# Nanobody mutations against a Giovannonibacteria ATPase domain protein

The target was the ATPase/histidine kinase/DNA gyrase B/HSP90 domain protein from Candidatus Giovannonibacteria.

Target sequence, possibly a single domain of the protein: MKKILIIDDDRDFSRLLIGLLSKKYKIFAAYDGEEGLLKTNEIKPDLIILDLKMPKMNGIEFLKKIQTGNQTGELPIPILIVSNLDDTEKISEGIALGVRGYIIKSEENFLTIEQDIDRILL

Starting nanobody, numbered sequentially along the chain: QVQLQESGGGLVQAGGSLRLSCAASAASISKYIMGWYRQAPGKERAAAAAASLSGKATAADSVKGRFTISRDNAKNTVYLQMNSLKPEDTAVYYCAAGDLKRAGFAYWGQGTQVTVSS

Folding the sequences together gives this model.
């Protein structure tokens, strides 16, 4: 079963994603970027779902740290950004850092989130 | 739905410059995150640059300082200025648009070939 790490300080959002995805995937959660780095090394997930606004270490800082640790300069694991509408500047920065895609947090987009994840993992 | 067509590719000597254009039709680019991607022979397609709705530009580390994305919403066009070109930049370059109702980039151009000779 493919492993997904959700890195987002919004616990309600993480619970929503776990409810949507746990039938098909093994889901882990981290609630800030520092915890996310530690869990990435521990779990070795097949996909990271990453929020951009978080305390301690934001999502862009997380991306830069994971990229710098990779000898190829590429992201070592597929990363899907989740973000609010207000963050299109940070989304475009994440795209340039090599994320696989992005999802704007909305009820409409969550109806298709499993299909988006399946295209990456299956 | 927005339709995208790239132009401006071609053959160029190393150290040279090219400016790619991406003309959009059927919808305004003002509501899309815009990106340029490239696919080198034998490699997966990778982002080269992206521009936010406000036009803030970001380039991938591999091309930072050499490539600049820009958008002209009035002309419904996105550009990629490519300077100090290297043979490693040889690829098919794709324009992409991502709306805020769907995950990721859903609209793609057909691509334009850039070949950088040494």
């Amino acid at each position: 079963m493919k492993k997904i790490l959700i890195i987002d300080d919004d616990r309600d959002f993480s619970r929503l994603l776990i409810g949507l995805l746990s039938k098909k995937y093994k889901i882990f959660a981290a609630y800030d970027g520092e915890e996310g780095l530690l869990k990435t090394n521990e779990i070795k997930p097949d996909l990271i779902i990453l929020d951009l606004k978080m305390p301690k270490m934001n999502g862009i800082e997380f991306l830069k740290k994971i990229q710098t640790g990779n000898q190829t300069g590429e992201l070592p694991i597929p990363i899907l950004i989740v973000s609010n509408l207000d963050d299109t500047e940070k989304i475009s920065e994440g795209i340039a850092l090599g994320v696989r895609g992005y999802i704007i947090k909305s009820e409409e987009n969550f109806l298709t989130i499993e299909q988006d994840i399946d295209r990456i993992l299956l | 739905q927005v339709q995208l067509q790239e132009s401006g590719g071609g053959l160029v000597q190393a150290g040279g410059s090219l400016r790619l254009s991406c003309a959009a039709s059927a919808a305004s680019i003002s509501k899309y995150i815009m990106g340029w991607y490239r696919q080198a022979p034998g490699k997966e397609r990778a982002a080269a640059a992206a521009a936010s709705l406000s036009g803030k530009a970001t380039a991938a580390d591999s091309v930072k300082g050499r490539f600049t994305i820009s958008r002209d919403n009035a002309k419904n066009t996105v550009y990629l200025q490519m300077n100090s070109l290297k043979p490693e930049d040889t690829a098919v370059y794709y324009c992409a648009a991502g709306d805020l109702k769907r995950a990721g980039f859903a609209y793609w151009g057909q691509g334009t070939q850039v070949t950088v000779s040494s």

All structures and binding outcomes described here were predicted by computation rather than measured.

## Round 1: p.Ile33Met

The mutation p.Ile33Met was expected to hurt binding relative to the starting design, the first incumbent. In CDR1, isoleucine had packed against target Thr88, Ile91 and Tyr102, whereas methionine exchanged Thr88 for Ser92. Binder Gly104 also lost a hydrogen bond to Tyr102, and binder Arg102 came near the similarly charged target Arg119. The longer, more flexible side chain may have fitted less snugly between the target's helix and strand.

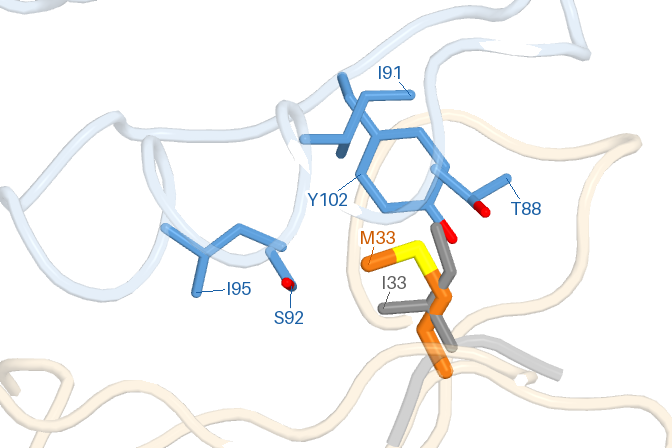
The p.Ile33Met site with target Thr88, Ile91, Ser92 and Tyr102, showing the old side chain in gray, the new one in orange and target residues in blue. Here and below, any dashes link polar atoms that lie close in one sampled model; the discussion ignores those that don't recur across predictions.

## Round 2: p.Lys101Ser/p.Ala103Asp

The CDR3 pair p.Lys101Ser/p.Ala103Asp was expected to hurt. Position 101 only grazed target Asn109 with either residue. Asp103 kept alanine's contact with target Ile103 and formed a salt bridge to target Arg119, but also lay against the negative Asp116. Binder Ile33 left target Thr88, and binder Gly104 lost a hydrogen bond to target Tyr102. Repulsion may have offset the salt bridge, although neither mutation was tested alone.

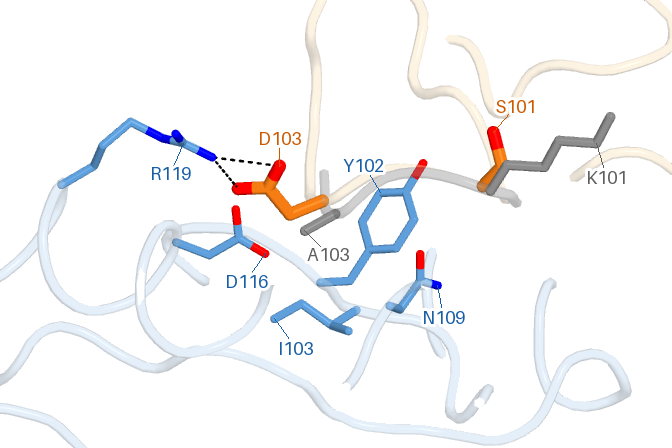
The p.Lys101Ser/p.Ala103Asp sites with target Ile103, Asn109, Asp116 and Arg119.

## Round 3: p.Ile33Ala/p.Lys101Tyr

With p.Ile33Ala/p.Lys101Tyr, the change was expected to hurt binding severely. No reliable complex was predicted, so new contacts could not be assessed. Alanine removed most of the side chain that had met target Thr88, Ile91 and Tyr102, a plausible cause, but the bulky tyrosine introduced near target Asn109 could also have contributed.

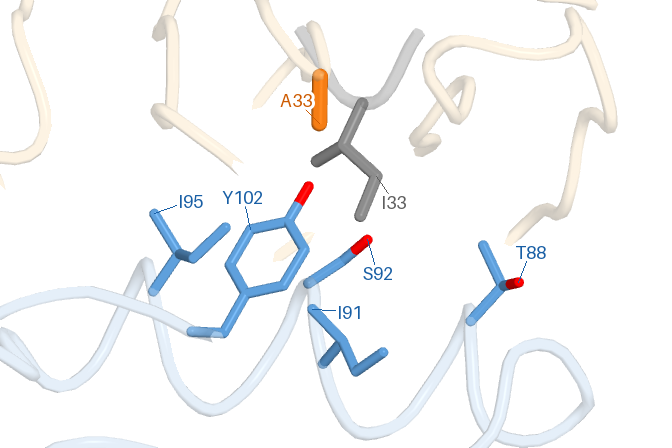
The p.Ile33Ala site with target Thr88, Ile91 and Tyr102.

## Round 4: p.Ala51Tyr

In CDR2, p.Ala51Tyr was expected to hurt greatly. The model could no longer place the nanobody with confidence. Alanine had made only marginal contact with target Ser92, so lost contacts did not explain the result. A large ring might instead have disturbed the shape of CDR2.

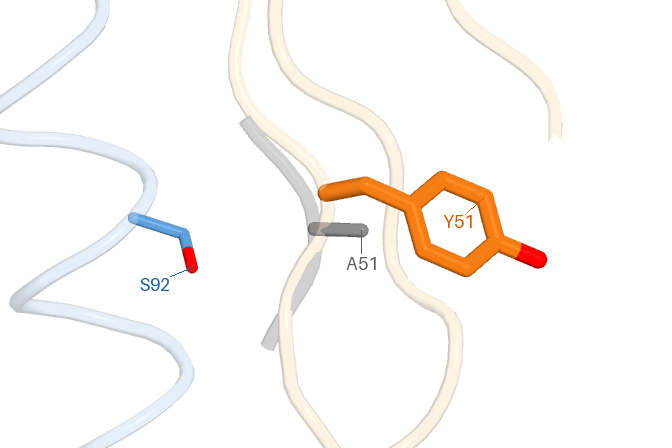
The p.Ala51Tyr site with target Ser92.

## Round 5: p.Leu53Phe/p.Ala103Ser

Together, p.Leu53Phe/p.Ala103Ser were expected to hurt. Phe53 in CDR2 rested on target Thr88 as leucine had, while Ser103 in CDR3 stayed on target Ile103 and added a hydrogen bond to Asp116. However, binder Gly104 lost a hydrogen bond to target Tyr102, and binder Phe105 no longer packed on that tyrosine. These losses may have outweighed the gain, but could not be assigned to either mutation.

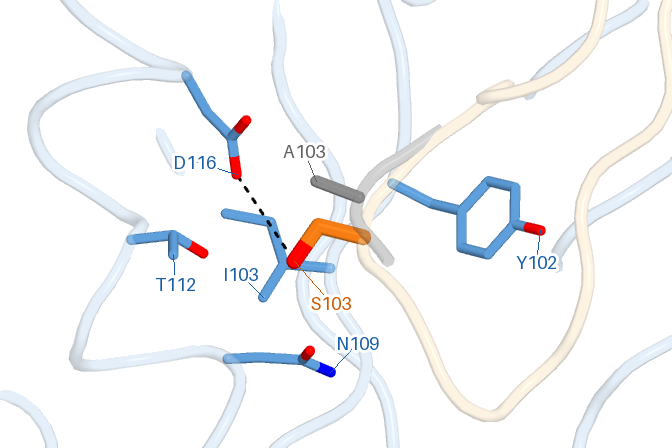
The p.Ala103Ser site with target Tyr102, Ile103 and Asp116.

## Round 6: p.Leu53Pro

The mutation p.Leu53Pro was expected to make little difference, and the incumbent stood. Proline took over leucine's packing against target Thr88, although binder Ile33 lost touch with that residue. This part of CDR2 apparently accepted a smaller side chain and a more constrained backbone.

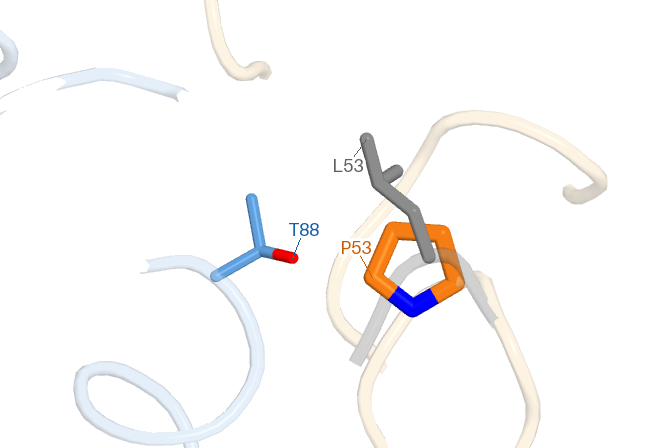
The p.Leu53Pro site with target Thr88.

## Round 7: p.Leu53Asn

At the same position, p.Leu53Asn was expected neither to help nor to hurt appreciably. Asparagine replaced packing on target Thr88 with a hydrogen bond to it, while binder Gly104 lost a hydrogen bond to target Tyr102. Threonine offers both a methyl and a hydroxyl group, which may be why nonpolar and polar partners served about equally.

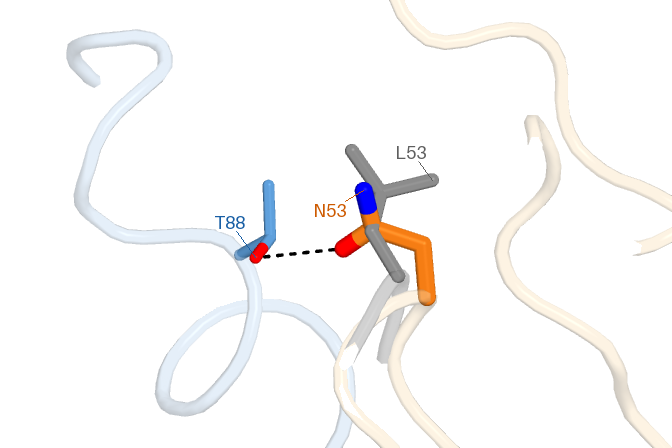
The p.Leu53Asn site with target Thr88.

## Round 8: p.Ile33Tyr

Introducing p.Ile33Tyr was expected to hurt substantially. The prediction gave no dependable binding arrangement. The space bounded by target Thr88, Ile91 and Tyr102 was probably too tight for an aromatic ring. Together with the methionine and alanine variants, this suggested a site closely matched to isoleucine's size and shape.

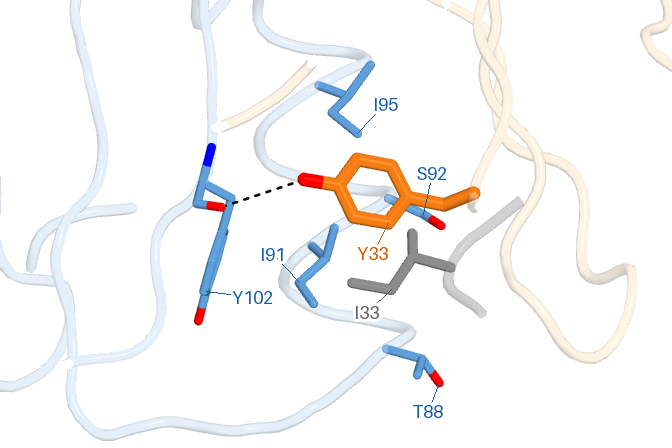
The p.Ile33Tyr site with target Thr88, Ile91 and Tyr102.

## Round 9: p.Gly104Trp

In CDR3, p.Gly104Trp was expected to leave binding essentially unchanged and was not retained. Glycine's backbone had hydrogen-bonded to target Tyr102, including its main chain. Tryptophan gave up those bonds and lay against target Gly101, Asp116 and Arg119. Its broad ring appeared to repay in packing roughly what the backbone had lost.

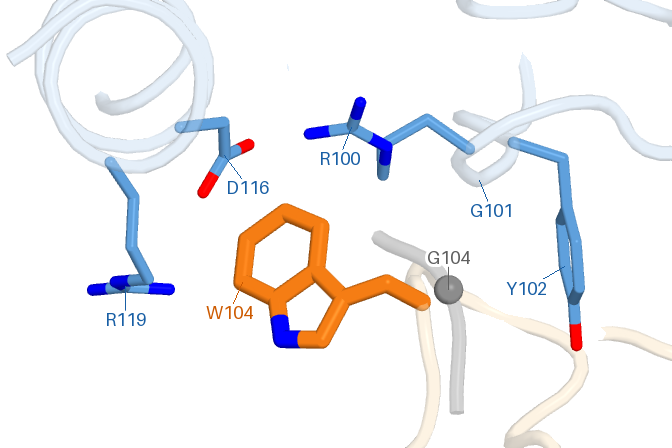
The p.Gly104Trp site with target Gly101, Tyr102, Asp116 and Arg119.

## Round 10: p.Ser52Thr

The mutation p.Ser52Thr was expected to hurt markedly. Serine in CDR2 had sat against target Thr88 and Glu89, but the variant could not be positioned reliably. Threonine keeps the hydroxyl and adds only a methyl group, which suggested that there was little room for branching so close to the backbone.

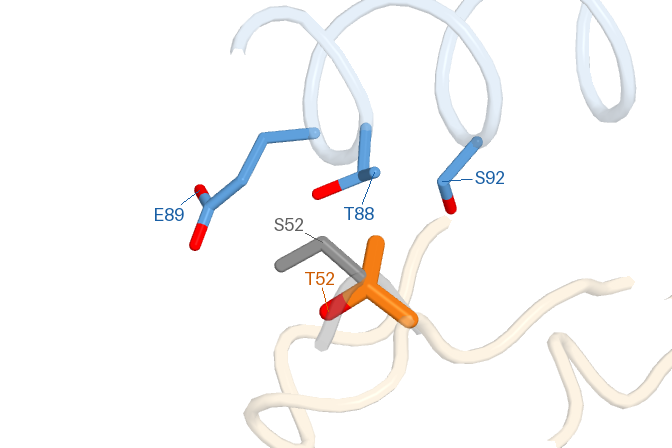
The p.Ser52Thr site with target Thr88, Glu89 and Ser92.

## Round 11: p.Asp99Tyr

Binding was expected to be hurt by p.Asp99Tyr in CDR3. The backbone of Asp99 had hydrogen-bonded to target Tyr102, which the new tyrosine merely brushed, and binder Gly104 also lost a bond to that residue. Because these were main-chain interactions, the side-chain change probably acted by shifting the loop.

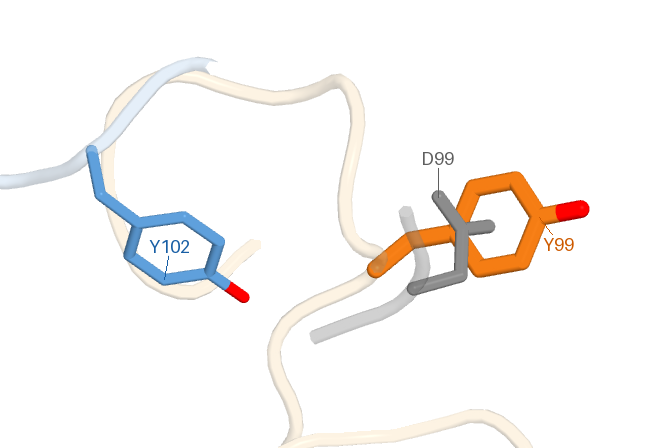
The p.Asp99Tyr site with target Tyr102.

## Round 12: p.Ala50Thr

For p.Ala50Thr in CDR2, the expected effect was about neutral, and the incumbent remained. Threonine kept alanine's packing on target Ser92 and Ile95, reached Ala96, and hydrogen-bonded to the side chain and backbone of Ser92. Binder Ser52 gained hydrogen bonds to target Glu89 and Ser92. Meanwhile binder Ile33 moved toward Ser92, and both it and binder Leu53 left target Thr88. The new polar contacts seemed to be balanced by this lost packing.

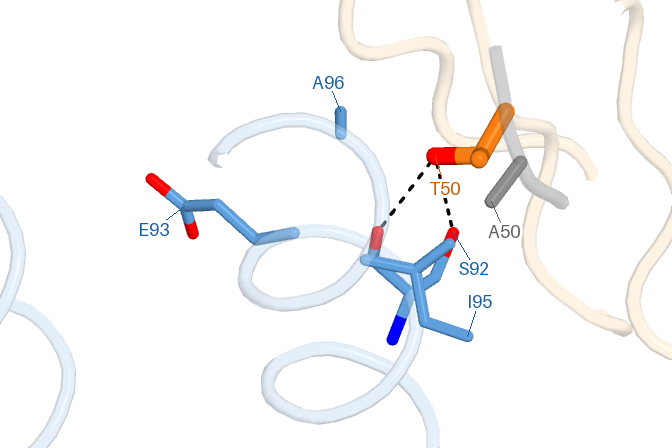
The p.Ala50Thr site with target Ser92, Ile95 and Ala96.

## Round 13: p.Ser54Asp/p.Gly98Asp

The combination p.Ser54Asp/p.Gly98Asp was expected to hurt severely. No credible complex emerged. Ser54 in CDR2 had hydrogen-bonded to target Glu89, which would tend to repel an aspartate. Gly98 in CDR3 had bonded through its backbone to target Tyr102, where any side chain might cause crowding. Either mutation could have been responsible.

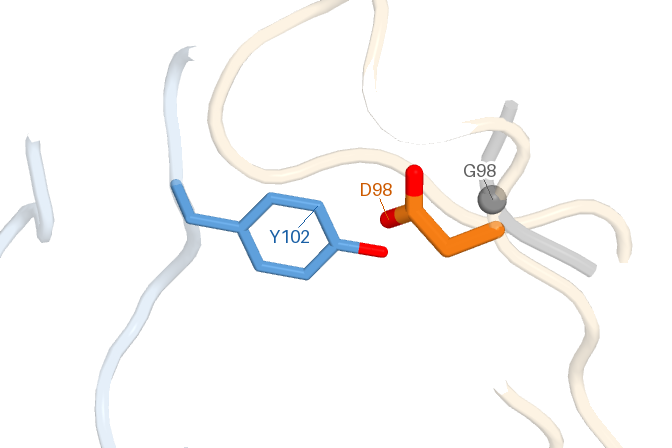
The p.Gly98Asp site with target Tyr102.

## Round 14: p.Ser54Met

The single mutation p.Ser54Met was expected to hurt a great deal. The nanobody's placement on the target became uncertain. Methionine is larger than serine and cannot supply its hydrogen bond to target Glu89. The aspartate of round 13 also lacked a donor group, consistent with a preference for a small hydrogen-bond donor here.

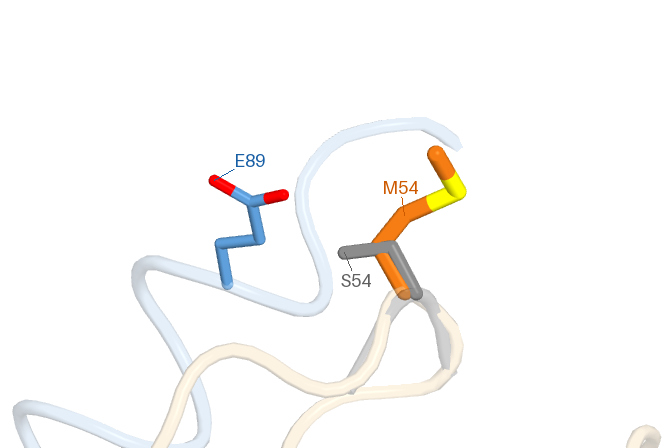
The p.Ser54Met site with target Glu89.

## Round 15: p.Thr58Asn

In CDR2, p.Thr58Asn was expected to help, and the variant became the incumbent. Threonine had packed on target Glu93 and Ala96. Asparagine kept Glu93, left Ala96, and both packed against and hydrogen-bonded to Ser92. Its longer reach toward that serine on the target helix was a likely source of the gain.

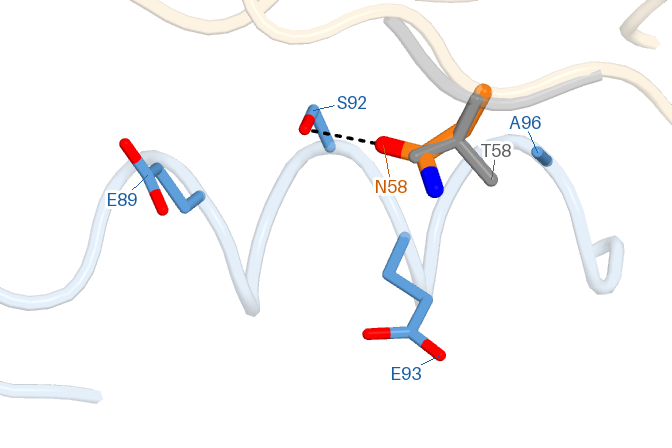
The p.Thr58Asn site with target Ser92, Glu93 and Ala96.

## Round 16: p.Asn58Phe/p.Ala103Pro

The pair p.Asn58Phe/p.Ala103Pro was expected to help further, and both were carried forward. Phe58 gave up the hydrogen bond to target Ser92 but covered Glu89 as well as Ser92 and Glu93. Pro103 kept target Ile103 and added packing on Asp116, while the backbone of binder Ser52 gained a hydrogen bond to target Ser92. Broader coverage of the helix and a stiffer CDR3 could each have contributed, and their effects were not separated.

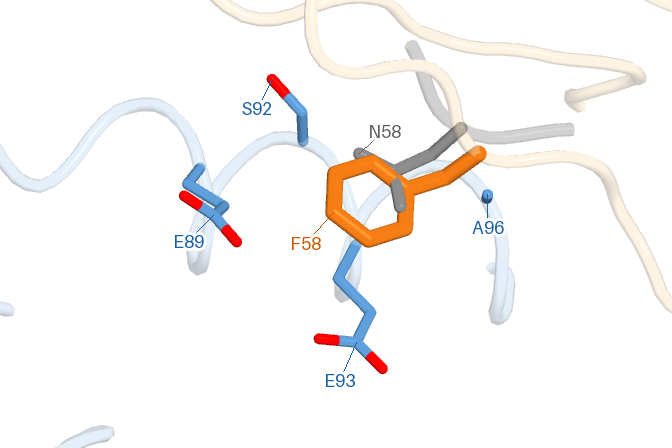
The p.Asn58Phe site with target Glu89, Ser92 and Glu93.

## Round 17: p.Phe58His/p.Pro103Ser

Against this incumbent, p.Phe58His/p.Pro103Ser was expected to have little net effect and was not kept. His58 stayed on target Ser92 and Glu93 but lost Glu89, and Ser103 stayed on target Ile103 but lost Asp116. The backbone bond from binder Ser52 to target Ser92 also disappeared. The contacts added in round 16 therefore seemed dispensable, and may not fully explain that round's gain.

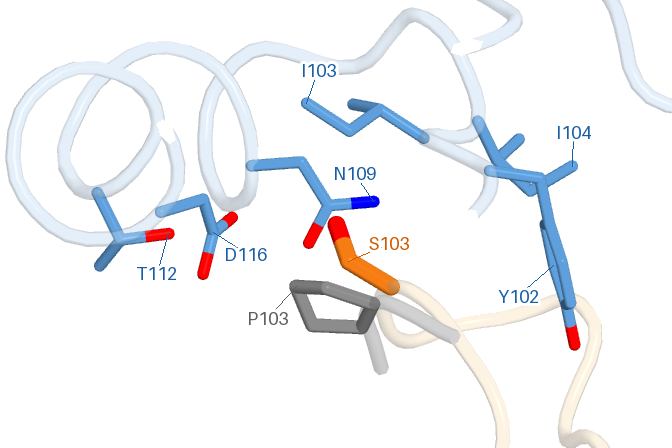
The p.Pro103Ser site with target Ile103 and Asp116.

## Round 18: p.Ser52Ile

The mutation p.Ser52Ile was expected to hurt drastically. Serine had packed on target Thr88 and Glu89, with a backbone hydrogen bond to Ser92, whereas isoleucine yielded no trustworthy model of the complex. Like threonine in round 10, isoleucine branches at its beta carbon, so crowding against the helix could account for both results.

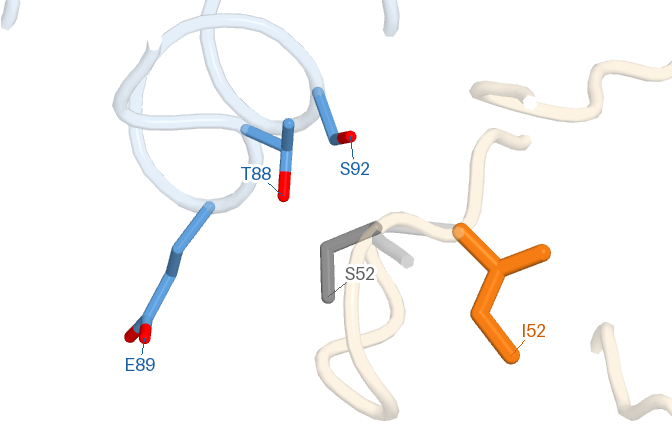
The p.Ser52Ile site with target Thr88, Glu89 and Ser92, with the variant laid onto the earlier design's pose.

## Round 19: p.Leu100Gly

In CDR3, p.Leu100Gly was expected to help and produced a new incumbent. Leucine had been packing on target Asp86 and Thr88. Glycine instead used its backbone to hydrogen-bond with target Tyr102, Asn109 and the main chain of Ile104. Binder Asp99 and Gly104 lost their bonds to target Tyr102, while binder Ile33 gained packing on it. Binder Arg102 formed a salt bridge with target Asp116, despite also nearing the positive Arg119. Glycine's small size and flexibility probably let the loop settle differently along the target strand.

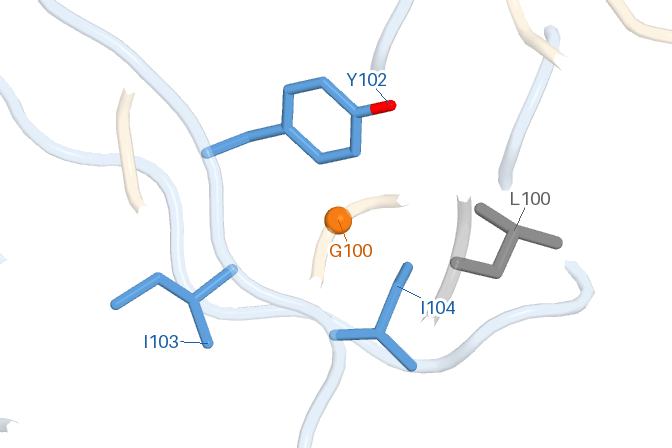
The p.Leu100Gly site with target Tyr102, Ile103 and Ile104, with the old binder laid onto the new pose.

## Final design and target preferences

The best design overall carried p.Thr58Phe/p.Leu100Gly/p.Ala103Pro. It was expected to bind far better than the starting nanobody, and its interface was modelled with confidence.

Final sequence: QVQLQESGGGLVQAGGSLRLSCAASAASISKYIMGWYRQAPGKERAAAAAASLSGKAFAADSVKGRFTISRDNAKNTVYLQMNSLKPEDTAVYYCAAGDGKRPGFAYWGQGTQVTVSS

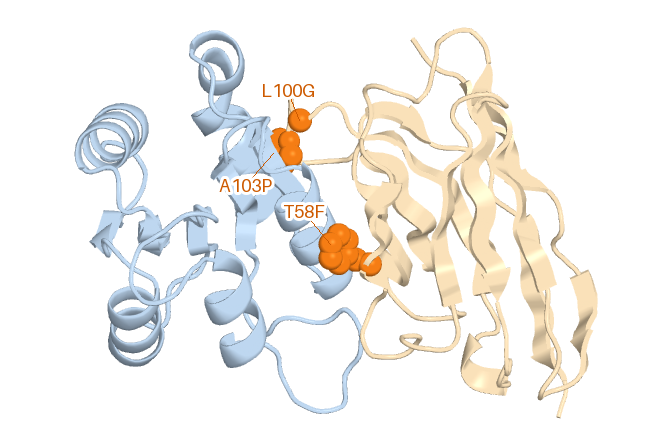
The whole final complex, with the target in pale blue, the binder in pale orange and side chains differing from the start as orange spheres.

On the target helix from Thr88 to Ala96, the predictions favored close-fitting side chains. Isoleucine was preferred at binder position 33, between target Thr88, Ile91 and Tyr102, while binder Ala47, Ala50 and Phe105 covered target Ile95. Serine was favored at binder position 52 for its apparent fit and at 54 for its hydrogen bond to target Glu89. Binder position 58 did best with a ring, phenylalanine or histidine, over target Ser92 and Glu93, in designs also changed at 103. Binder position 53 tolerated leucine, proline or asparagine.

On the target strand around Tyr102, the predictions favored backbone hydrogen bonding from CDR3, supplied by binder Gly98, Gly100 and Pro103. That proline also packed against target Leu80, Ile103, Asp116 and Ile120 in the final model, and binder Arg102 paired with target Asp116.

The predictions disfavored methionine or tyrosine at binder position 33, tyrosine at 51 or 99, beta-branched residues at 52 and methionine at 54. Aspartate at 54, 98 or 103 and alanine at 33 were also suspect, although each was tested only alongside another mutation.